Scientist: The target is a DUF503 domain-containing protein from Bacillota: MRVLIIKVYLRAQWVHSLKEKRMIIKSIISRLRNKFNVSVSEIDYQDIHKEMAIGIVAICGTAAIADSTMESIISFIEENTDATITNIECEKEVF

The starting binder is an antibody Fv with a heavy chain, HC, and a light chain, LC: VH: EVQLVQSGAEVKKPGSSVKVSCKASGGTFSNYAISWVRQAPGQGLEWMGAIDPDTGTTNYAQKFQGRVTITADESTSTAYMELSSLRSEDTAVYYCARENLISAALDYWGQGTLVTVSS VL: NFMLTQPHSVSESPGKTVTISCTRSSGSIDDDLVQWYQQRPGSAPTTVIYEANNRPSGVPDRFSGSIDSSSNSASLTISGLKTEDEADYYCQSSDDSKDIVIFGGGTKLTVL

Co-folded model of the target and the binder:
């Protein structure tokens, strides 16, 4: 059994208000929960207009499932928002 | 390049059904929903429903519930919309569009398919 | 489900600024992203604003979107109005809880 932990850092360059950023990150979080069997939250930059940080956690039965789940999550984000991924931190813990 | 290519125009009689196809190319078919939107002559845009090709999940506008069926074939990257019990009020241009799964934006549109329902 | 209400038509002179409103009937306009489409006669709609205030490549920065929480509305603003801006404009949002798409009724922009 693996615990997949992903931190995704995003920048929405066109955003010029905190309200606009919060609407974007709210939508990303909601859609991740709907698409994947994950726990997801905003983990940093709550008061920064253009920056977002999302923490994602999933339980995966195998290393192969953990790898494919990570790739699917990143691909989903990249293809469904123009916000640029600036950094990804990923851990896969065996339990 | 993402492209959505729809089947050709159709002329139908009242009481019949129509099935419009929408073939997607470019991008990853399972990463987007396919929405169907119609527009009667001189009228606004009317969302009919959508399908997530990855899960097969469909959602329909209340107005069309029971008359519309949306399907997808992931192996051919093609979505279909079938509208039954056609009436003259169903005369419209029918669009498929790729629905962004985060924003629900319709970012790429098919060319439209004119369906004319006449006696 | 909620509705999005737009004025039926607006008009303004070339070089001026026009604002097209989009009022949400229930729930908060802040809850769901709002998109704007332009449609010229005989053509499919094209996106002018999406993902809050983002513009697709080729859409000039004189097109902008905004959200007003107090009036529960979104707005499309077109500055430096040009005759080629004459078109129908639609706002669009979603009800994420029901995973459905909702369009406004559309606004005909006339450039006099």
């Amino acid at each position: 059994m693996r615990v997949l932990i992903i931190k995704v850092y995003l920048r929405a360059q066109w955003v010029h208000s905190l309200k606009e950023k919060r609407m974007i990150i709210k939508s990303i979080i909601s859609r991740l929960r709907n698409k994947f069997n994950v726990s997801v939250s905003e983990i940093d930059y709550q008061d920064i207009h253009k920056e977002m940080a999302i923490g994602i956690v999933a339980i995966c039965g195998t290393a192969a499932i953990a790898d494919s789940t990570m790739e699917s999550i990143i691909s989903f984000i990249e293809e469904n928002t123009d916000a640029t991924i600036t950094n990804i931190e990923c851990e896969k813990e065996v339990f | 390049e993402v492209q959505l290519v729809q089947s050709g125009a159709e002329v139908k009689k009242p009481g019949s059904s129509v099935k419009v196809s929408c073939k997607a190319s470019g991008g990853t078919f399972s990463n987007y929903a396919i929405s169907w939107v119609r527009q009667a002559p001189g009228q606004g845009l009317e969302w009919m429903g959508a399908i997530d090709p990855d899960t097969g999940t469909t959602n329909y506008a209340q107005k069309f519930q029971g008359r519309v069926t949306i399907t997808a074939d992931e192996s051919t990257s093609t979505a279909y919309m079938e509208l039954s019990s056609l009436r003259s009020e169903d005369t419209a241009v029918y669009y498929c569009a790729r629905e962004n799964l985060i924003s629900a934006a319709l970012d790429y549109w098919g060319q439209g398919t004119l369906v004319t329902v006449s006696s | 489900n909620f509705m999005l209400t737009q004025p039926h038509s607006v008009s303004e002179s070339p070089g001026k600024t026009v604002t097209i409103s989009c009022t949400r009937s229930s729930g908060s306009i802040d809850d769901d992203l709002v998109q704007w489409y332009q449609q010229r006669p005989g053509s499919a709609p094209t996106t002018v604003i999406y993902e809050a205030n983002n513009r697709p490549s080729g859409v000039p920065d004189r097109f902008s979107g905004s959200i007003d929480s107090s009036s529960n509305s979104a707005s499309l603003t077109i500055s430096g109005l040009k005759t080629e801006d004459e078109a129908d404009y639609y706002c669009q949002s979603s009800d994420d809880s029901k995973d459905i798409v909702i369009f406004g009724g559309g606004t005909k922009l006339t450039v006099l």

What is the site like?

Colleague: It is mostly helical. The target offers hydrophobic Trp14, Met23, Ile24, Ile28 and Phe76, basic Lys19, Arg31 and Lys35, and a polar stretch from Glu79 to Asp82. Numbering runs sequentially along each chain, not by an antibody scheme. All structures and binding effects here are computed predictions, not measurements.

Scientist: The first trial changes HC threonine 28 to tyrosine, HC asparagine 100 to threonine and LC aspartate 30 to tyrosine. Gain, loss or no change?

Colleague: A large predicted loss. HC Asn100 originally hydrogen-bonds to the backbone of target Asn80, while the other two only graze the target. The variant has no reliable pose, and no single swap can be blamed.

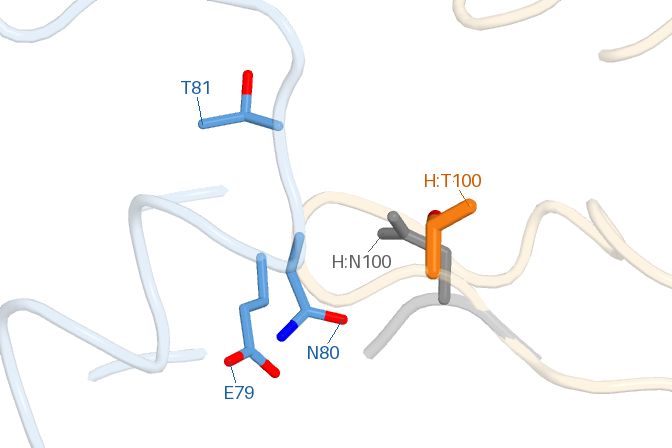
HC asparagine 100 to threonine, overlaid on the earlier pose, with the old side chain gray, the new one orange and target Glu79, Asn80 and Thr81 blue. These views use one predicted model apiece and draw its polar contacts as dashes; the text follows the consensus of the predictions, so the two can differ.

Scientist: Take LC isoleucine 100 to valine. Would I be right to expect poorer binding than the start?

Colleague: No, predicted binding is comparable. Neither side chain keeps contact with the target, so losing a methylene plausibly matters little. Isoleucine stays.

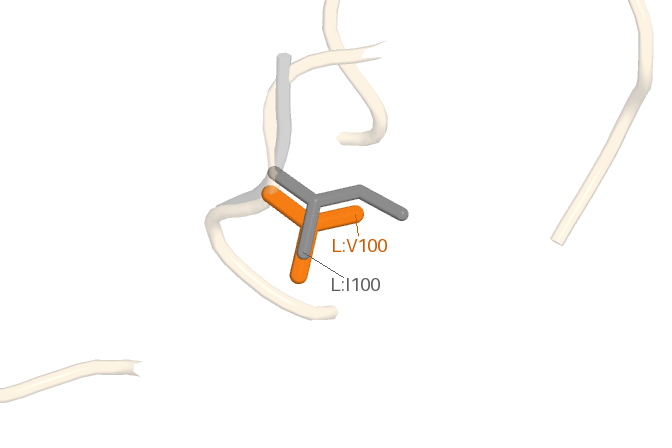
LC isoleucine 100 to valine, with no target residue close enough to show.

Scientist: Which better describes HC asparagine 100 to leucine, a stronger binder or a weaker one?

Colleague: Neither; it is predicted to bind equivalently and is not kept. Leucine gives up the hydrogen bond to target Asn80 and only brushes that residue and Glu79, suggesting the bond is dispensable.

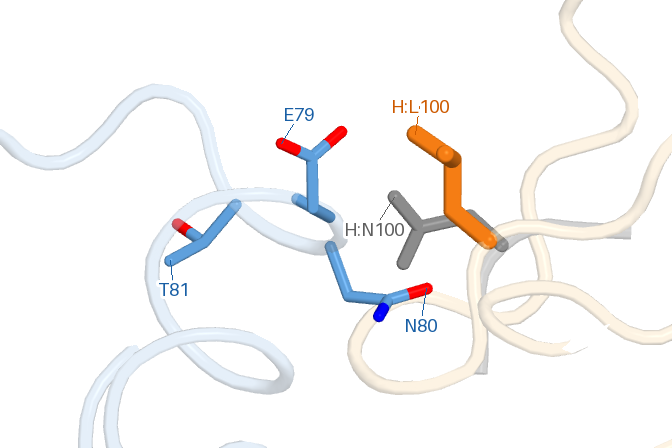
HC asparagine 100 to leucine beside target Glu79, Asn80 and Thr81.

Scientist: Suppose someone swaps HC asparagine 31 to histidine, LC glutamate 51 to leucine and LC aspartate 96 to glutamate. Is that an upgrade?

Colleague: No, a large predicted downgrade, with no dependable pose. At the start, HC Asn31 hydrogen-bonds to target Ser75 and Glu79, LC Glu51 to target Thr81 and the Asp82 backbone, and LC Asp96 pairs with target Arg31. Disturbing any of these could be responsible.

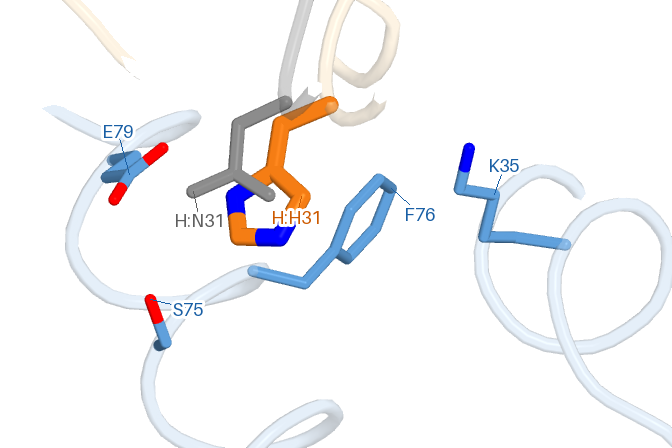
HC asparagine 31 to histidine among target Lys35, Ser75, Phe76 and Glu79.

Scientist: Does swapping HC asparagine 100 to valine lose affinity?

Colleague: Yes, predicted affinity falls sharply, and the pose is uncertain. Since leucine is tolerated, the missing hydrogen bond is an unlikely cause. Valine, like threonine, branches next to the backbone, which may distort this CDR-H3 loop.

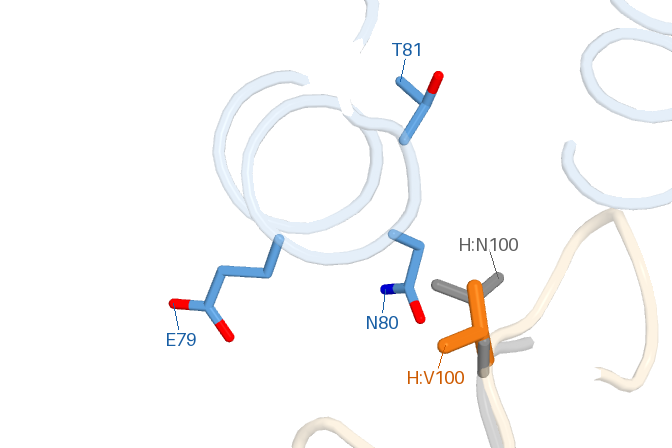
HC asparagine 100 to valine, overlaid on the earlier pose near target Glu79, Asn80 and Thr81.

Scientist: Gain, loss or no change from LC aspartate 30 to glutamine?

Colleague: A large predicted loss, with no trustworthy pose. The aspartate only skims target Lys19 and Met23, so direct contacts explain little. Its negative charge may attract the lysine or help organize its own loop.

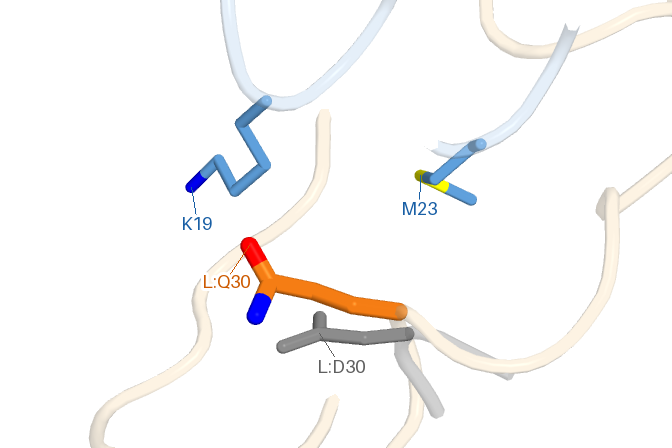
LC aspartate 30 to glutamine near target Lys19 and Met23.

Scientist: Next come LC aspartate 32 to asparagine, LC asparagine 53 to glycine and LC valine 101 to leucine. Is it fair to expect poorer binding?

Colleague: No, it is predicted to bind more strongly and becomes the best design so far. None of the three touches the target much. Nearby, though, LC Glu51 gains packing against target Ile24, and LC Ala52 gains a backbone hydrogen bond to target Trp14. Glycine may let that loop settle, but its contribution is not isolated.

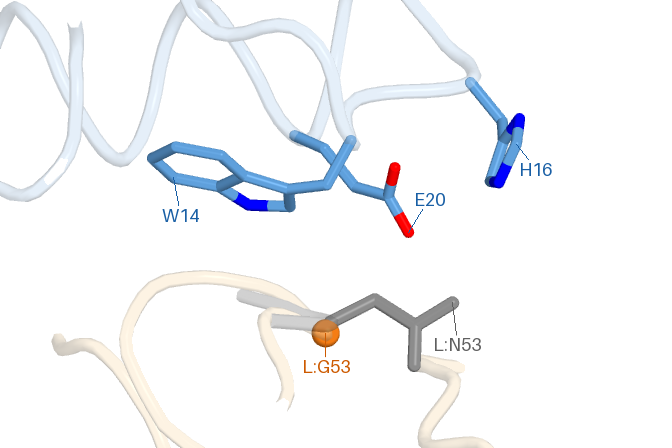
LC asparagine 53 to glycine near target Trp14, His16 and Glu20.

Scientist: With LC aspartate 30 to tryptophan and LC glutamate 51 to methionine added, is the binder stronger or weaker?

Colleague: Much weaker in the prediction, without a settled pose. LC Asp30 rests against target Lys19 beforehand, and LC Glu51 hydrogen-bonds to target Thr81. Methionine cannot replace that bond well, and tryptophan trades charge for bulk; either could hurt.

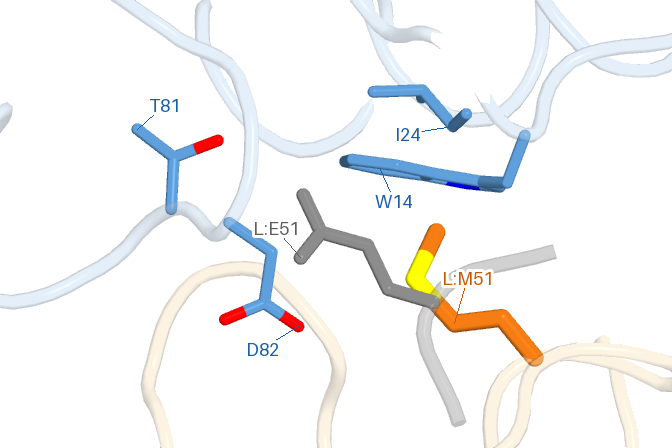
LC glutamate 51 to methionine among target Trp14, Ile24, Thr81 and Asp82.

Scientist: Would swapping HC serine 30 to aspartate be an upgrade?

Colleague: No, the prediction is more of a wash, so serine stays. Its backbone hydrogen-bonds to target Lys35. Aspartate loses that bond and forms no lasting salt bridge, despite its complementary charge.

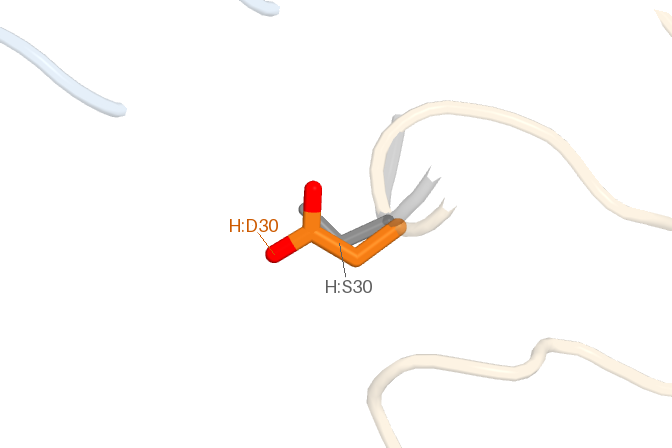
HC serine 30 to aspartate, with no target residue close enough to show.

Scientist: Does HC aspartate 107 to arginine cost affinity?

Colleague: No, it gains predicted affinity and is carried forward. Neither residue holds a target contact, so the effect seems indirect. Elsewhere, LC Asp30 gains a salt bridge to target Lys19, LC Lys98 a hydrogen bond to target Ser27, and HC Asn31 one to the backbone of target Ser75.

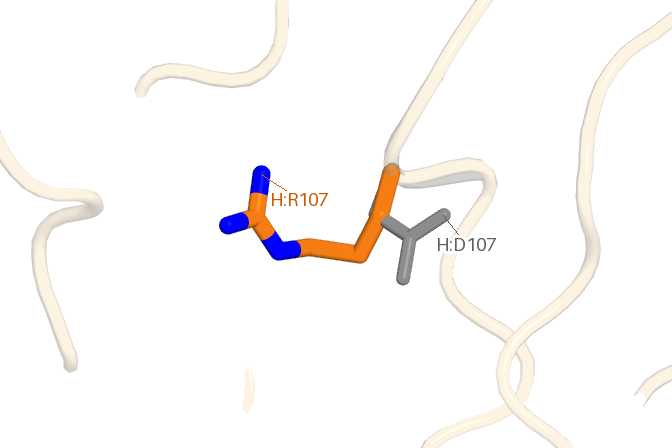
HC aspartate 107 to arginine, with no target residue close enough to show.

Scientist: Gain, loss or no change from HC asparagine 100 to aspartate?

Colleague: A predicted loss. Aspartate still lies against target Asn80 but no longer hydrogen-bonds to its backbone, and two bonds to target Ser27 disappear elsewhere. Given that neutral leucine is tolerated, negative charge near target Glu79 may be the problem.

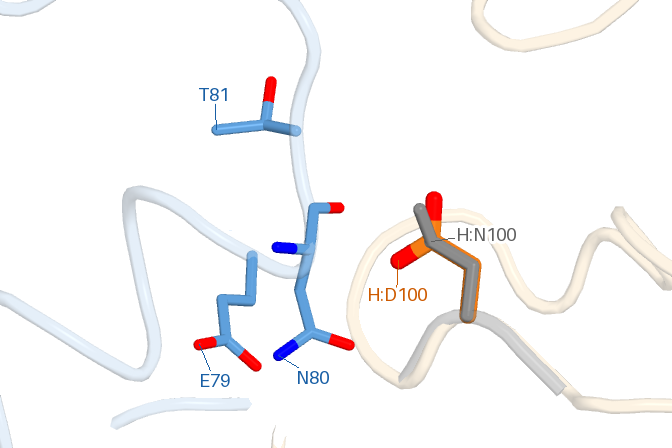
HC asparagine 100 to aspartate beside target Glu79, Asn80 and Thr81.

Scientist: Consider HC glutamate 99 to glutamine with HC asparagine 100 to leucine. Is it true that this binds more poorly than the best design so far?

Colleague: No, modelled binding is stronger, and both swaps are kept. The contacts do not explain it: glutamine has no steady partner, and leucine loses the bond to target Asn80. Removing a charge near the target's acidic stretch may help, but glutamine is never tried alone, and leucine's neutral result comes from an earlier design.

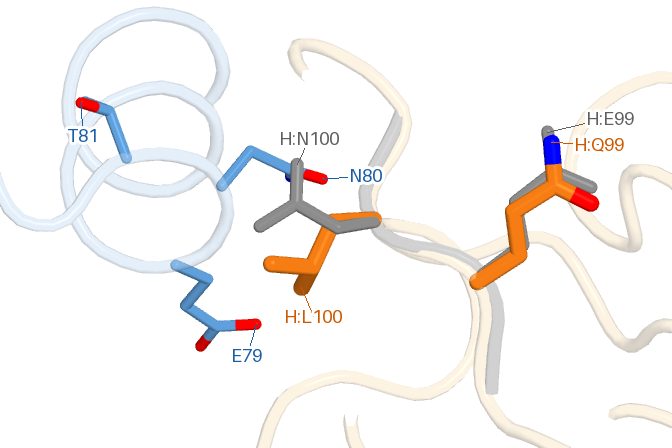
HC asparagine 100 to leucine and HC glutamate 99 to glutamine near target Glu79, Asn80 and Thr81.

Scientist: Does HC proline 53 to glycine make a stronger binder or a weaker one?

Colleague: A stronger one by prediction, and now the best design so far. This CDR-H2 position has no stable target contact either way, but HC Tyr32 gains a hydrogen bond to target Glu79. Replacing rigid proline may let neighbouring loops adjust.

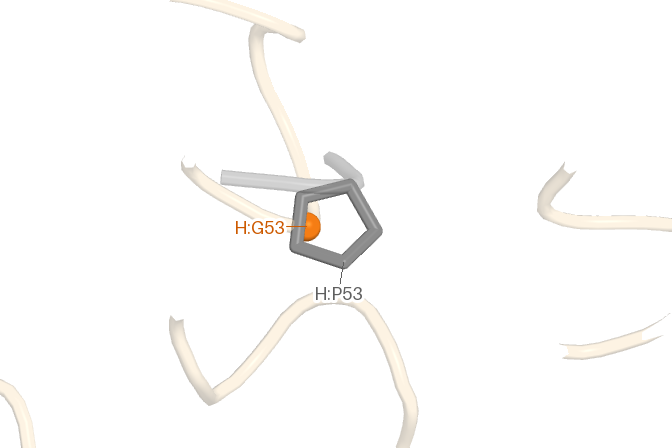
HC proline 53 to glycine, with no target residue close enough to show.

Scientist: Suppose the swaps are HC tyrosine 32 to histidine, LC aspartate 30 to lysine and LC glycine 53 to tryptophan. An upgrade?

Colleague: No, a large predicted downgrade, and the pose shifts. Histidine preserves the contacts with target Glu79, but lysine loses the salt bridge to target Lys19. Tryptophan presses against target Glu20 and Met23, while LC Glu51 lets go of target Trp14. Charge repulsion and crowding are both plausible causes.

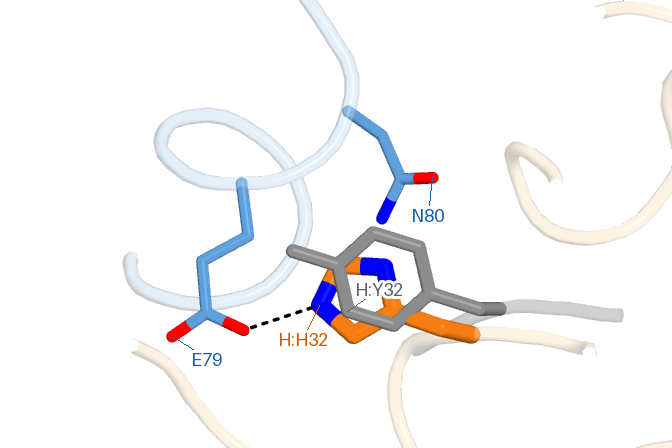
HC tyrosine 32 to histidine beside target Glu79 and Asn80.

Scientist: With HC glycine 53 to methionine, LC aspartate 30 to glutamate and LC alanine 52 to glycine, is affinity lost?

Colleague: Yes, predicted affinity drops steeply. Glutamate retains the salt bridge to target Lys19 but not the packing. Glycine gives up alanine's backbone bond to target Trp14 and its fit against Glu20 and Ile24. Methionine finds no steady partner, and HC Tyr32 loses its bond to target Glu79. The swaps' effects cannot be separated.

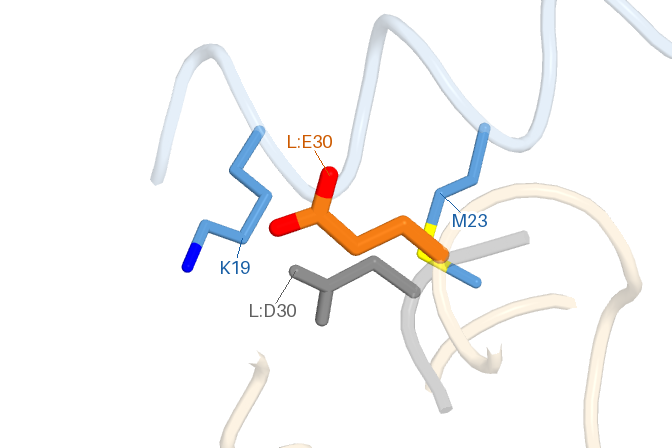
LC aspartate 30 to glutamate near target Lys19 and Met23.

Scientist: Now HC glutamine 99 to glutamate, HC leucine 100 to asparagine and LC leucine 101 to valine. Gain, loss or no change?

Colleague: A predicted loss. These reversions restore the hydrogen bond to target Asn80 and add contacts elsewhere, so more contacts need not mean a better design. The restored acid, or LC Glu51 now sitting near like-charged target Asp82, might offset them.

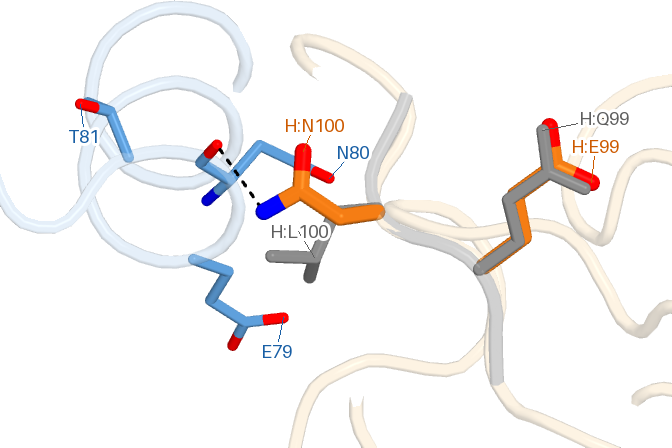
HC leucine 100 to asparagine and HC glutamine 99 to glutamate near target Glu79, Asn80 and Thr81.

Scientist: For LC aspartate 30 to isoleucine with LC asparagine 54 to tyrosine, would I be right to expect poorer binding?

Colleague: Yes, predicted binding is far poorer. Isoleucine lies against target Lys19 and Met23 but cannot form the salt bridge. Tyrosine still meets target Trp14 and Asp82 but loses the hydrogen bond to Asp82. Packing apparently fails to replace one or both polar links.

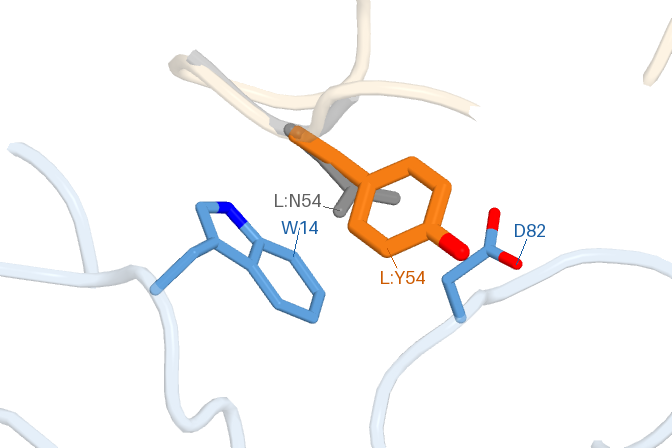
LC asparagine 54 to tyrosine beside target Trp14 and Asp82.

Scientist: Which design is best overall?

Colleague: The one carrying HC Gly53, Gln99, Leu100 and Arg107 with LC Asn32, Gly53 and Leu101. It is predicted to bind far better than the start, with a confidently modelled interface: VH: EVQLVQSGAEVKKPGSSVKVSCKASGGTFSNYAISWVRQAPGQGLEWMGAIDGDTGTTNYAQKFQGRVTITADESTSTAYMELSSLRSEDTAVYYCARQLLISAALRYWGQGTLVTVSS VL: NFMLTQPHSVSESPGKTVTISCTRSSGSIDDNLVQWYQQRPGSAPTTVIYEAGNRPSGVPDRFSGSIDSSSNSASLTISGLKTEDEADYYCQSSDDSKDILIFGGGTKLTVL

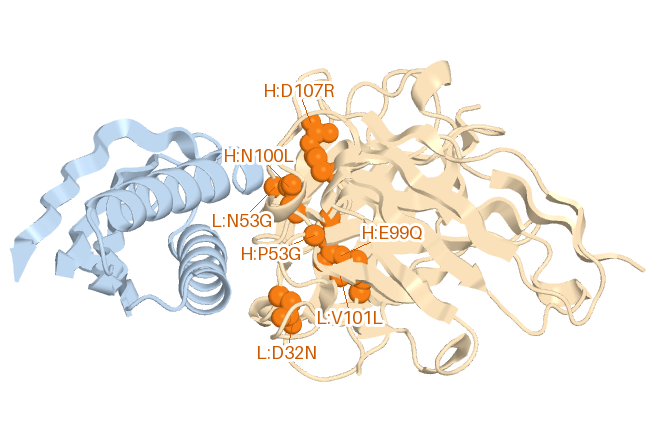
The final complex, with the target pale blue, the binder pale orange and side chains that differ from the start as orange spheres.

Scientist: What does this target want from a binder?

Colleague: The predictions favor a hydrophobic centre ringed by polar partners. HC Leu101 and Ile102, never varied here, together cover target Ile28, Arg31 and Phe76. HC Asn31 and Tyr32 hydrogen-bond to target Glu79, while HC Asp54 and LC Asp30 supply acids for target Lys35 and Lys19. LC Glu51, Ala52 and Asn54 fit around target Trp14, with small alanine packing against Ile24 and the polar side chains bonding to Thr81 and Asp82.

The predicted gains come from residues with mostly little direct contact, favoring glycine at position 53 of both chains, a neutral pair at HC 99 and 100, and arginine at HC 107. The predictions disfavor valine or aspartate at HC 100 and every tried replacement of LC Asp30. They also argue against disturbing LC 51, 52 and 54 or adding bulk at LC 53, though that evidence, like most of it for LC Asp30, comes from combined swaps.